The surface we are looking at belongs to a nucleotidyltransferase domain-containing protein from Methanomicrobiales. It combines one face of a helix near the start of the chain with neighbouring strands and loops, and the binder covering it is a nanobody.

The target's sequence: MDLLTPHSLSPAEKDVILHKITCYFFKKNEIIAGVLFGSFAEGTFRDIDIGLVLDNSFNPPRYYEQRLERELSNLIHFPLDIRVLNTAPLRFVYQVLKKQKVIFCSNQNAFSSFESRILREYLDYSYYLNRYRRELVGII

The starting nanobody's sequence: QVQLVESGGGLVQAEGSLRLSCLVSGDDFRIAVLGWYRQAPGKQREFVARILPAGTTAYADSVRGRFTISKDNSKKTLYLQMGSLQPEDTAVYYCRLVADDDYWGQGTQVTVSS

Backbone model:
């Protein structure tokens, strides 16, 4: 497997991988939901991009994402890019959630609360950014 | 051991509708990746639609907008609502459950007359 060469898999092959990913994460009590992003969902890909929403009470240890990437890549034989969304940059999290490619969800209420908070924060950010631009134009 | 039983196939006129069902007995329906595939005479089996454990769906381009995949976890049943059917949709339709192993149903014939 060559990280520099894009992979091309049939839908049937991708679904086997998605099931293995689901089973791996479902065993982890701290993980609320997994969201697929990047090119794996759409076509050829170099790695499999997954955003994780964690339980708010869980404090991930150092290198948590890298540990999950290593363990899961040994099971599925493809490189992964795993990102904890709880502490990721707001714009990135919004873009991941906007695609709506949720693989699994073990706690719908917690996940819905997370989504609502991100949407609210992003809209507030966008409002302030647009207002700032308007004020600059008005000064000039 | 997992068994899949398709039903709801038959003969239908072009522009008609059918609803296929796939009843699953056995393990892990809730966390499985579920799908529909079809095979026309003389052709390879092709992807139609799939649904992830969270309910997220994907469709082949040829059926997008006309077919809807869904599931009912309490009934362990996978569905395919097929609308605006055309003669080229004529095929044997198979349900698939991806779990620890890869399971396929026996298939149900769908025939669309013009």
């Amino acid at each position: 497997m060559d990280l520099l060469t894009p992979h091309s898999l049939s839908p049937a092959e991708k679904d086997v991988i998605l099931h293995k990913i689901t089973c791996y994460f479902f065993k982890k009590n701290e993980i609320i939901a997994g969201v697929l992003f990047g090119s794996f969902a759409e076509g050829t890909f170099r790695d499999i991009d997954i955003g994780l929403v964690l339980d708010n009470s869980f404090n991930p240890p150092r290198y948590y994402e890298q540990r999950l990437e290593r363990e899961l890549s040994n099971l599925i034989h493809f490189p992964l890019d795993i990102r904890v969304l709880n502490t990721a940059p707001l714009r990135f999290v919004y873009q991941v959630l906007k695609k709506q490619k949720v693989i699994f969800c073990s706690n719908q209420n917690a996940f819905s609360s997370f989504e609502s908070r991100i949407l609210r924060e992003y809209l507030d950010y966008s409002y302030y950014l647009n207002r700032y631009r308007r004020e600059l134009v008005g000064i000039i | 051991q997992v068994q899949l039983v398709e039903s709801g196939g038959g003969l239908v006129q072009a522009e008609g509708s059918l609803r296929l069902s796939c009843l699953v007995s056995g393990d892990d329906f809730r966390i499985a990746v579920l799908g529909w595939y079809r095979q026309a005479p003389g052709k390879q089996r092709e992807f139609v639609a799939r649904i992830l454990p969270a309910g997220t769906t994907a469709y082949a381009d040829s059926v997008r907008g006309r077919f809807t995949i869904s599931k009912d976890n309490s009934k362990k049943t996978l569905y395919l609502q097929m609308g605006s059917l055309q003669p080229e949709d004529t095929a044997v339709y198979y349900c698939r459950l991806v779990a620890d192993d890869d399971y396929w149903g026996q298939g149900t014939q769908v025939t669309v007359s013009s």

Every structure and every change in binding you meet here is predicted, and none is measured. Residues are numbered sequentially along each chain, without an antibody numbering scheme. Each step makes replacements in the nanobody and is compared with the best design so far, which I call the reference. At the outset that is the starting design, which has no dependable position on the target.

We begin in CDR2, with tyrosine in place of Leu52 and valine in place of Ala54. What this pair produces is weaker predicted binding. Both side chains grow, but the nanobody cannot be placed reliably before or after, so we have no contacts to explain the decline. The starting design remains the reference.

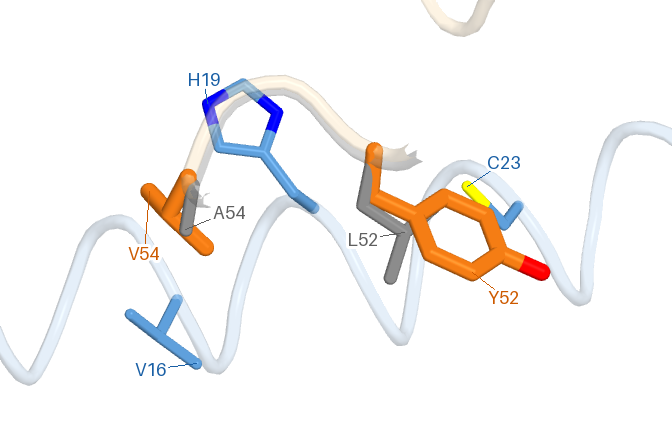
Tyrosine for Leu52 and valine for Ala54 near the target's Val16, His19 and Cys23, with the old binder laid onto the new pose, old side chains gray, new ones orange and target residues blue. Each close-up shows one of several predicted models, with close polar atoms joined by dashes; the text goes by what most predictions agree on, which may be fewer bonds.

Next we put tryptophan in place of both Ala54 and Ala58. Against the target, this variant is predicted to perform far better than the reference. A well-defined complex now appears. Trp54 lies against the target's Thr22, Phe26, Phe104 and Cys105, and hydrogen bonds to the backbone of that cysteine. Trp58 rests on the target's Leu18, Leu36, Ala41 and Lys101. The large rings probably anchor the nanobody by covering mostly nonpolar patches that a methyl group could hardly reach. We cannot divide the credit between them, and both go into the new reference.

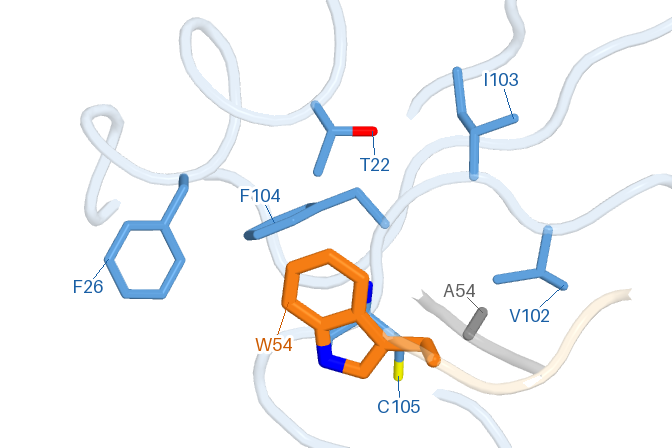
Tryptophan for Ala54, with the target's Thr22, Phe26 and Val102 through Cys105.

Now take tyrosine in place of Thr57, with isoleucine in place of Val98. What happens to predicted binding is that it drops steeply. In the reference, the backbone of Thr57 hydrogen bonds to the target's Lys101, while Val98, in CDR3, touches the target's Asp15 and Val16. The variant has no settled position. Added bulk at either site could be responsible, and this step cannot tell us which.

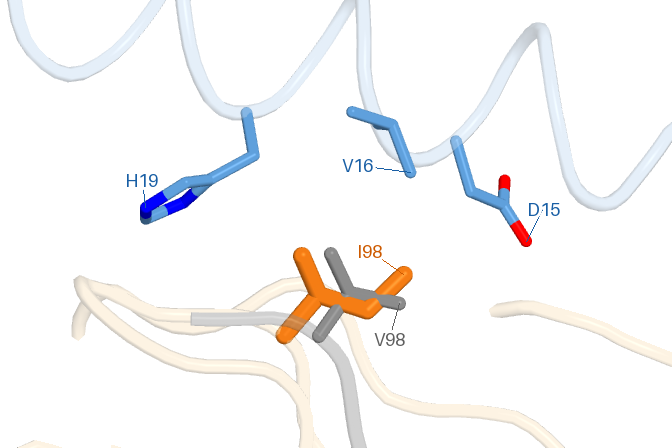
Isoleucine for Val98, with the target's Asp15, Val16 and His19.

Carrying isoleucine in place of Val98 alone, the modelled complex appears far less stable than the reference. The arrangement that held valine against the target's Asp15 and Val16 again gives way. One extra carbon is enough, which suggests there is little spare room against the helix. This replacement could account for the previous result by itself, leaving the effect of Tyr57 unknown.

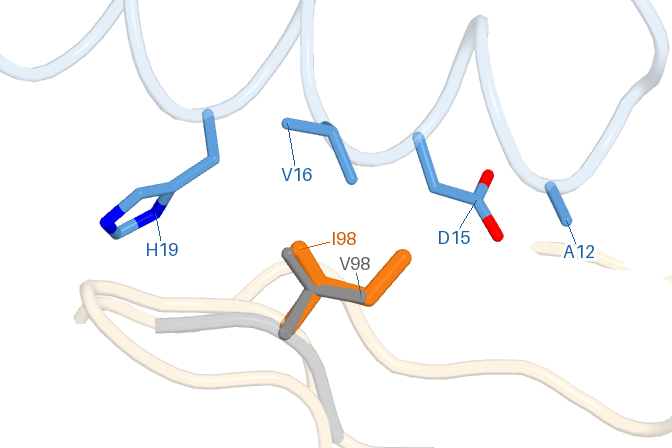
Isoleucine for Val98, laid onto the earlier design's pose beside the target's Ala12, Asp15, Val16 and His19.

Here we examine glycine in place of Ala99, one position along. Predicted binding is enhanced by it. Alanine only grazes the target's His19, whereas glycine makes a hydrogen bond to it through the backbone. Removing the methyl group plausibly lets the loop turn or approach so that this bond can form. Gly99 joins the two tryptophans in the reference.

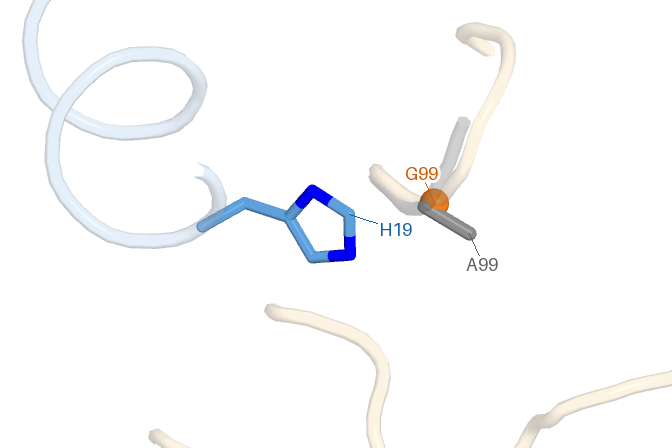
Glycine for Ala99, beside the target's His19.

For the nanobody carrying histidine in place of Arg96, the computed association is strongly disfavored relative to the reference. This CDR3 arginine forms a salt bridge with the target's Asp15, lies against its Ala12 and hydrogen bonds to that alanine's backbone. With histidine, no reliable complex emerges. Being shorter and mostly uncharged, it probably cannot serve both the acid and the backbone.

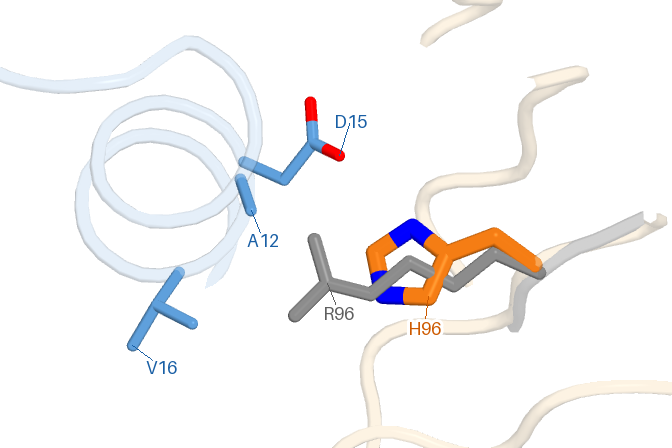
Histidine for Arg96, laid onto the earlier design's pose beside the target's Ala12, Asp15 and Val16.

Moving to CDR1, we try isoleucine in place of Asp28. What this produces is much weaker predicted binding. Neither side chain keeps any lasting contact with the target, although elsewhere the nanobody's framework residue Tyr37 stops packing against the target's Pro11. An indirect effect on the loop's shape is possible, but the contacts do not really explain so large a loss.

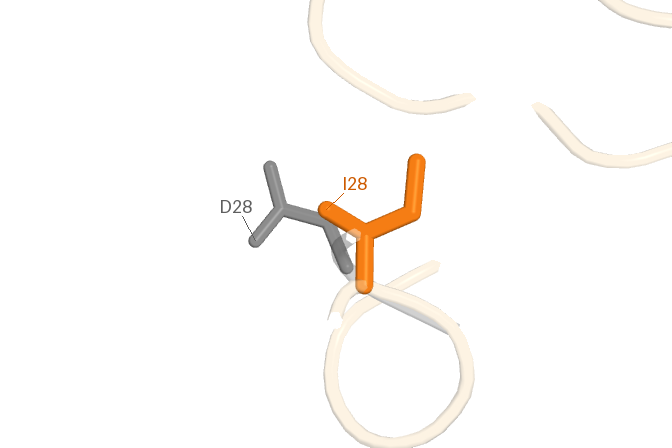
Isoleucine for Asp28, with no target residue close enough to be drawn.

Also in CDR1, the variant with arginine in place of Val33 is predicted to perform far worse than the reference. Valine nestles against the target's Asp15, Leu18 and His19, and with arginine the nanobody loses its defined placement. You might expect a positive charge to be welcome near an aspartate. But Arg50 and Arg96 of the nanobody already pair with that acid, and another long, charged side chain probably crowds a spot suited to a compact one.

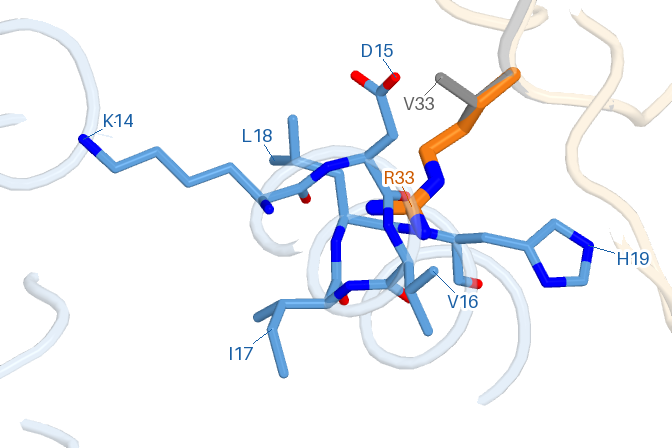
Arginine for Val33, laid onto the earlier design's pose beside the target's Lys14 through His19.

The next step puts alanine in place of both Arg50 and Thr57. Predicted binding falls sharply. Arg50, in CDR2, supplies a salt bridge to the target's Asp15, a hydrogen bond to the backbone of its Pro11 and packing against its Leu18. Thr57 bonds to the target's Lys101 through the backbone, which alanine retains. So I suspect the missing arginine is why the complex becomes uncertain, though the pair does not isolate it.

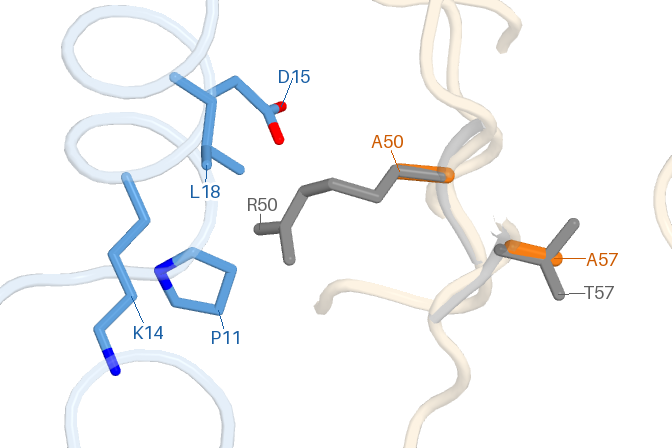
Alanine for Arg50 and Thr57, laid onto the earlier design's pose, with the target's Pro11, Lys14, Asp15 and Leu18.

Carrying isoleucine in place of Thr56 and phenylalanine in place of Asp102, the modelled complex appears less stable than the reference. Thr56 touches the target's Lys101 and Val102 and hydrogen bonds to the valine's backbone. Isoleucine, which lacks a hydroxyl, keeps only the packing on that valine, and the neighbouring Thr57 loses its bond to the lysine. The nanobody's new Phe102 does rest on the target's Val16, which aspartate scarcely reached. That gain seems not to repay the lost polar contacts, although the two replacements cannot be weighed separately.

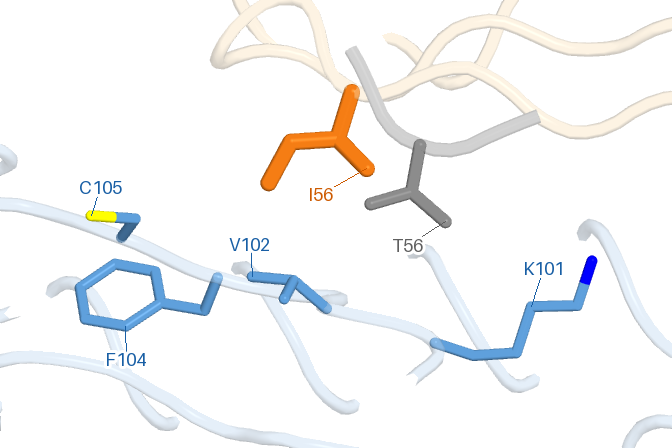
Isoleucine for Thr56, with the target's Lys101, Val102, Phe104 and Cys105.

Now consider glycine in place of Arg50, together with glutamate in place of Val98. Predicted binding is greatly diminished, and the nanobody finds no consistent position. Glycine removes the side chain that paired with the target's Asp15. Meanwhile Val98, which in this reference touches the target's Asp15, Val16 and His19, becomes a longer, negative residue beside that same acid. Either change could plausibly do the damage.

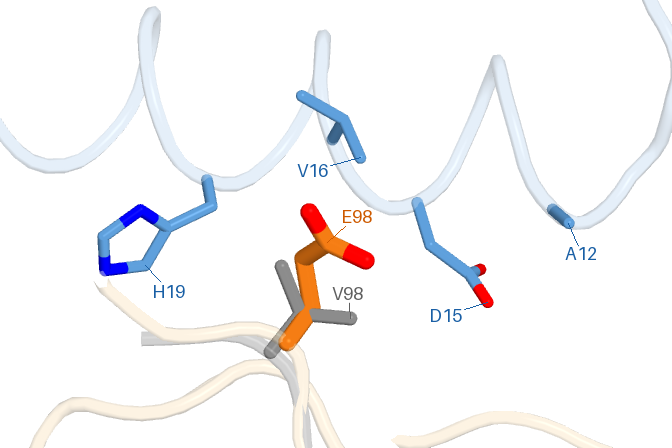
Glutamate for Val98, laid onto the earlier design's pose beside the target's Ala12, Asp15, Val16 and His19.

With glycine in place of Ala32 and alanine in place of Val98, the computed association is disfavored relative to the reference. Position 32 only brushes the target's His19 either way. Ala98 still meets the target's Asp15 and Val16 but no longer its His19, which gains a hydrogen bond from the backbone of the nanobody's Ile31. Alanine may underfill the space that isoleucine seems to overfill, though a more flexible CDR1 could also contribute.

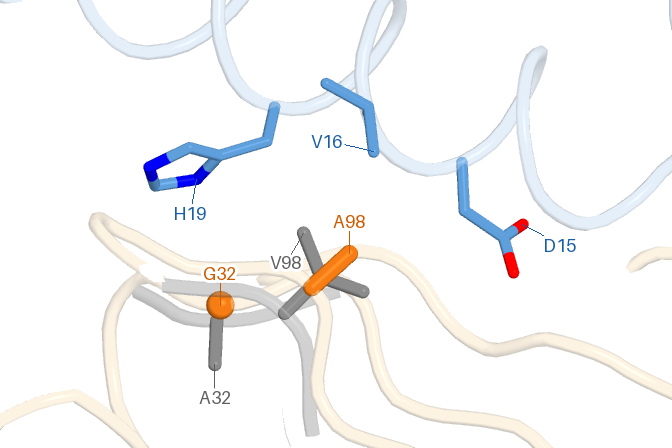
Alanine for Val98 and glycine for Ala32, with the target's Asp15, Val16 and His19.

What histidine in place of Arg50 produces is far weaker predicted binding. The complex becomes ill-defined, with nothing dependable replacing arginine's links to the target's Pro11, Asp15 and Leu18. Because this is a single replacement, we can say that position 50 matters in its own right. Arginine's reach and charge are the likely reason, since alanine, glycine and histidine all fall short on both.

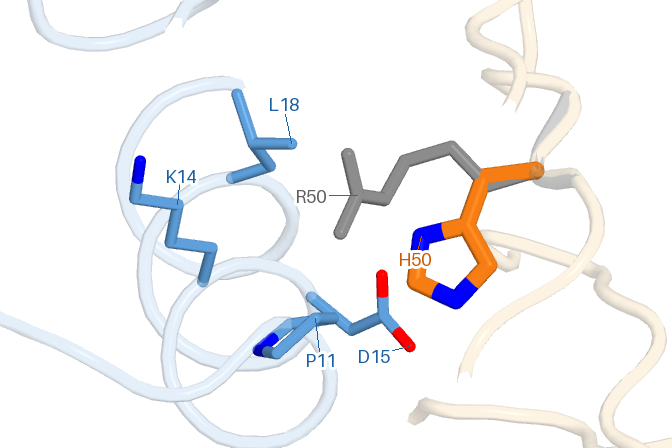
Histidine for Arg50, laid onto the earlier design's pose beside the target's Pro11, Lys14, Asp15 and Leu18.

The variant with aspartate in place of Thr56 and asparagine in place of Thr57 is predicted to perform better than the reference. Asp56 no longer packs on the target's Lys101, but it keeps the packing and hydrogen bonding with the target's Val102 and adds a bond between their backbones. Asn57 gives up the bond to that lysine and only skims it. Nearby, Trp54 now bonds to the target's Cys105 backbone to backbone, replacing its earlier link. My reading is that CDR2 pairs more neatly with the target's strand, although neither replacement can be credited alone. Both enter the reference.

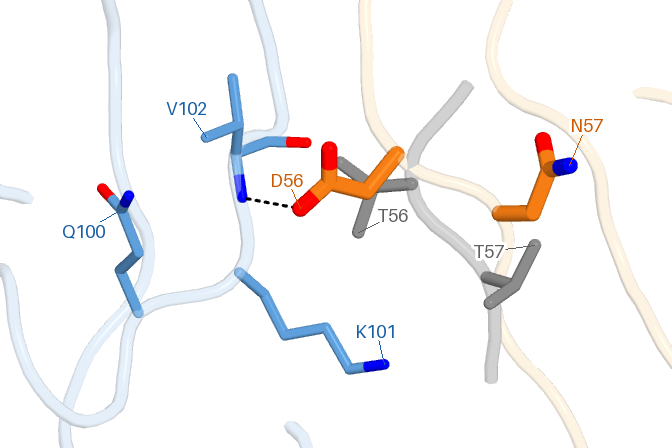
Aspartate for Thr56 and asparagine for Thr57, with the target's Gln100, Lys101 and Val102.

Next comes tyrosine in place of both Leu52 and Arg96. Predicted binding goes down a long way, and the placement is no longer reliable. Leu52 fits against the target's Leu18 and Ile103, where a larger, polar-tipped ring may not suit. Tyr96, like histidine before it, lacks arginine's firm positive charge for the target's Asp15. Each replacement has appeared in some form in an unfavorable step, and we cannot separate them here.

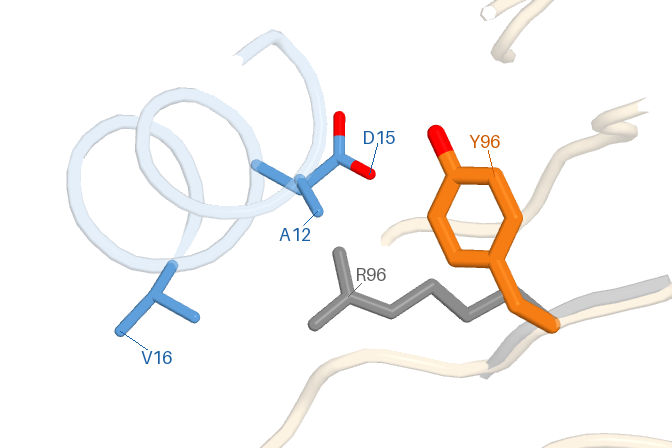
Tyrosine for Arg96, laid onto the earlier design's pose beside the target's Ala12, Asp15 and Val16.

Carrying threonine in place of Gly55, the modelled complex appears much less stable than the reference. Glycine makes only glancing contact with the target's Val102, Ile103 and Phe104, yet without it the nanobody fails to settle. It sits between Trp54 and Asp56, both bonded to the target's backbone. A branched side chain probably collides with the strand or distorts the turn that holds those neighbours.

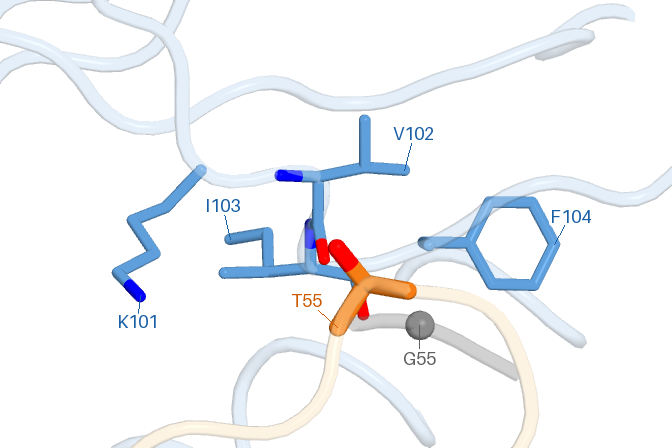
Threonine for Gly55, laid onto the earlier design's pose beside the target's Lys101 through Phe104.

Here we examine tryptophan in place of Arg50, with serine in place of Asp102. Predicted binding is severely diminished, and no trustworthy complex remains. The nanobody's Asp102 hardly meets the target's Val16, so suspicion falls mainly on position 50. Tryptophan has bulk, but it cannot form arginine's salt bridge with the target's Asp15.

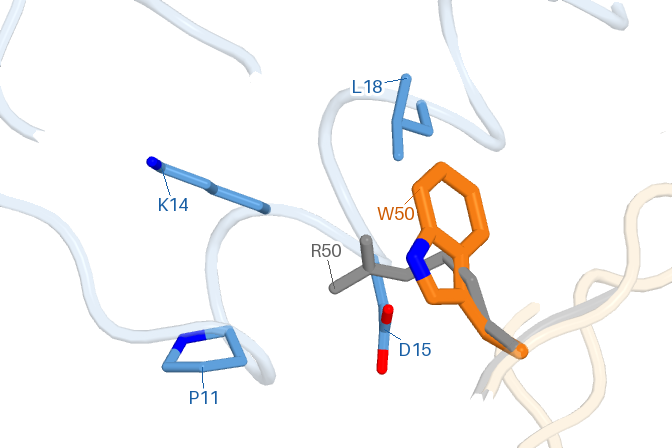
Tryptophan for Arg50, laid onto the earlier design's pose beside the target's Pro11, Lys14, Asp15 and Leu18.

The best design overall therefore carries Trp54, Asp56, Asn57, Trp58 and Gly99. It is predicted to bind far better than the starting nanobody, with a confidently modelled interface.

Its sequence: QVQLVESGGGLVQAEGSLRLSCLVSGDDFRIAVLGWYRQAPGKQREFVARILPWGDNWYADSVRGRFTISKDNSKKTLYLQMGSLQPEDTAVYYCRLVGDDDYWGQGTQVTVSS

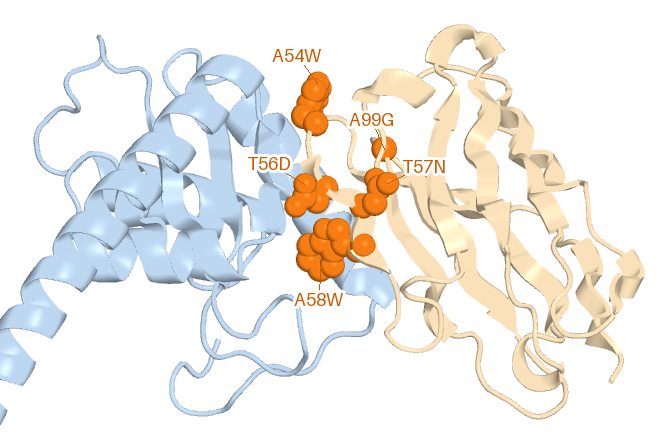
The whole final complex, with the target pale blue, the binder pale orange and the side chains that differ from the start as orange spheres.

So what does this target want? At the start of its helix, the predictions favor long, positive side chains: the nanobody's Arg50 and Arg96 both pair with the target's Asp15 and reach the backbone of its Pro11 and Ala12, respectively. The framework helps, with Tyr37 bonding to all three and Phe47 covering the proline. Further along the helix, they favor compact nonpolar residues, Val33 and Val98, and a glycine at 99 whose backbone meets the target's His19.

Where helix meets strands, the predictions favor the large rings of Trp54 and Trp58, with Leu52 against the target's Leu18 and Ile103. Along the target's strand, they favor Gly55 and the small polar pair Asp56 and Asn57, with CDR2 bonding to the backbone of the target's Val102 and Cys105.

They argue against giving up either arginine, enlarging the residues at 33, 55 or 98, or trading hydrogen bonds at 56 for nonpolar bulk. They also favor keeping Asp28, even though it makes no lasting contact with the target.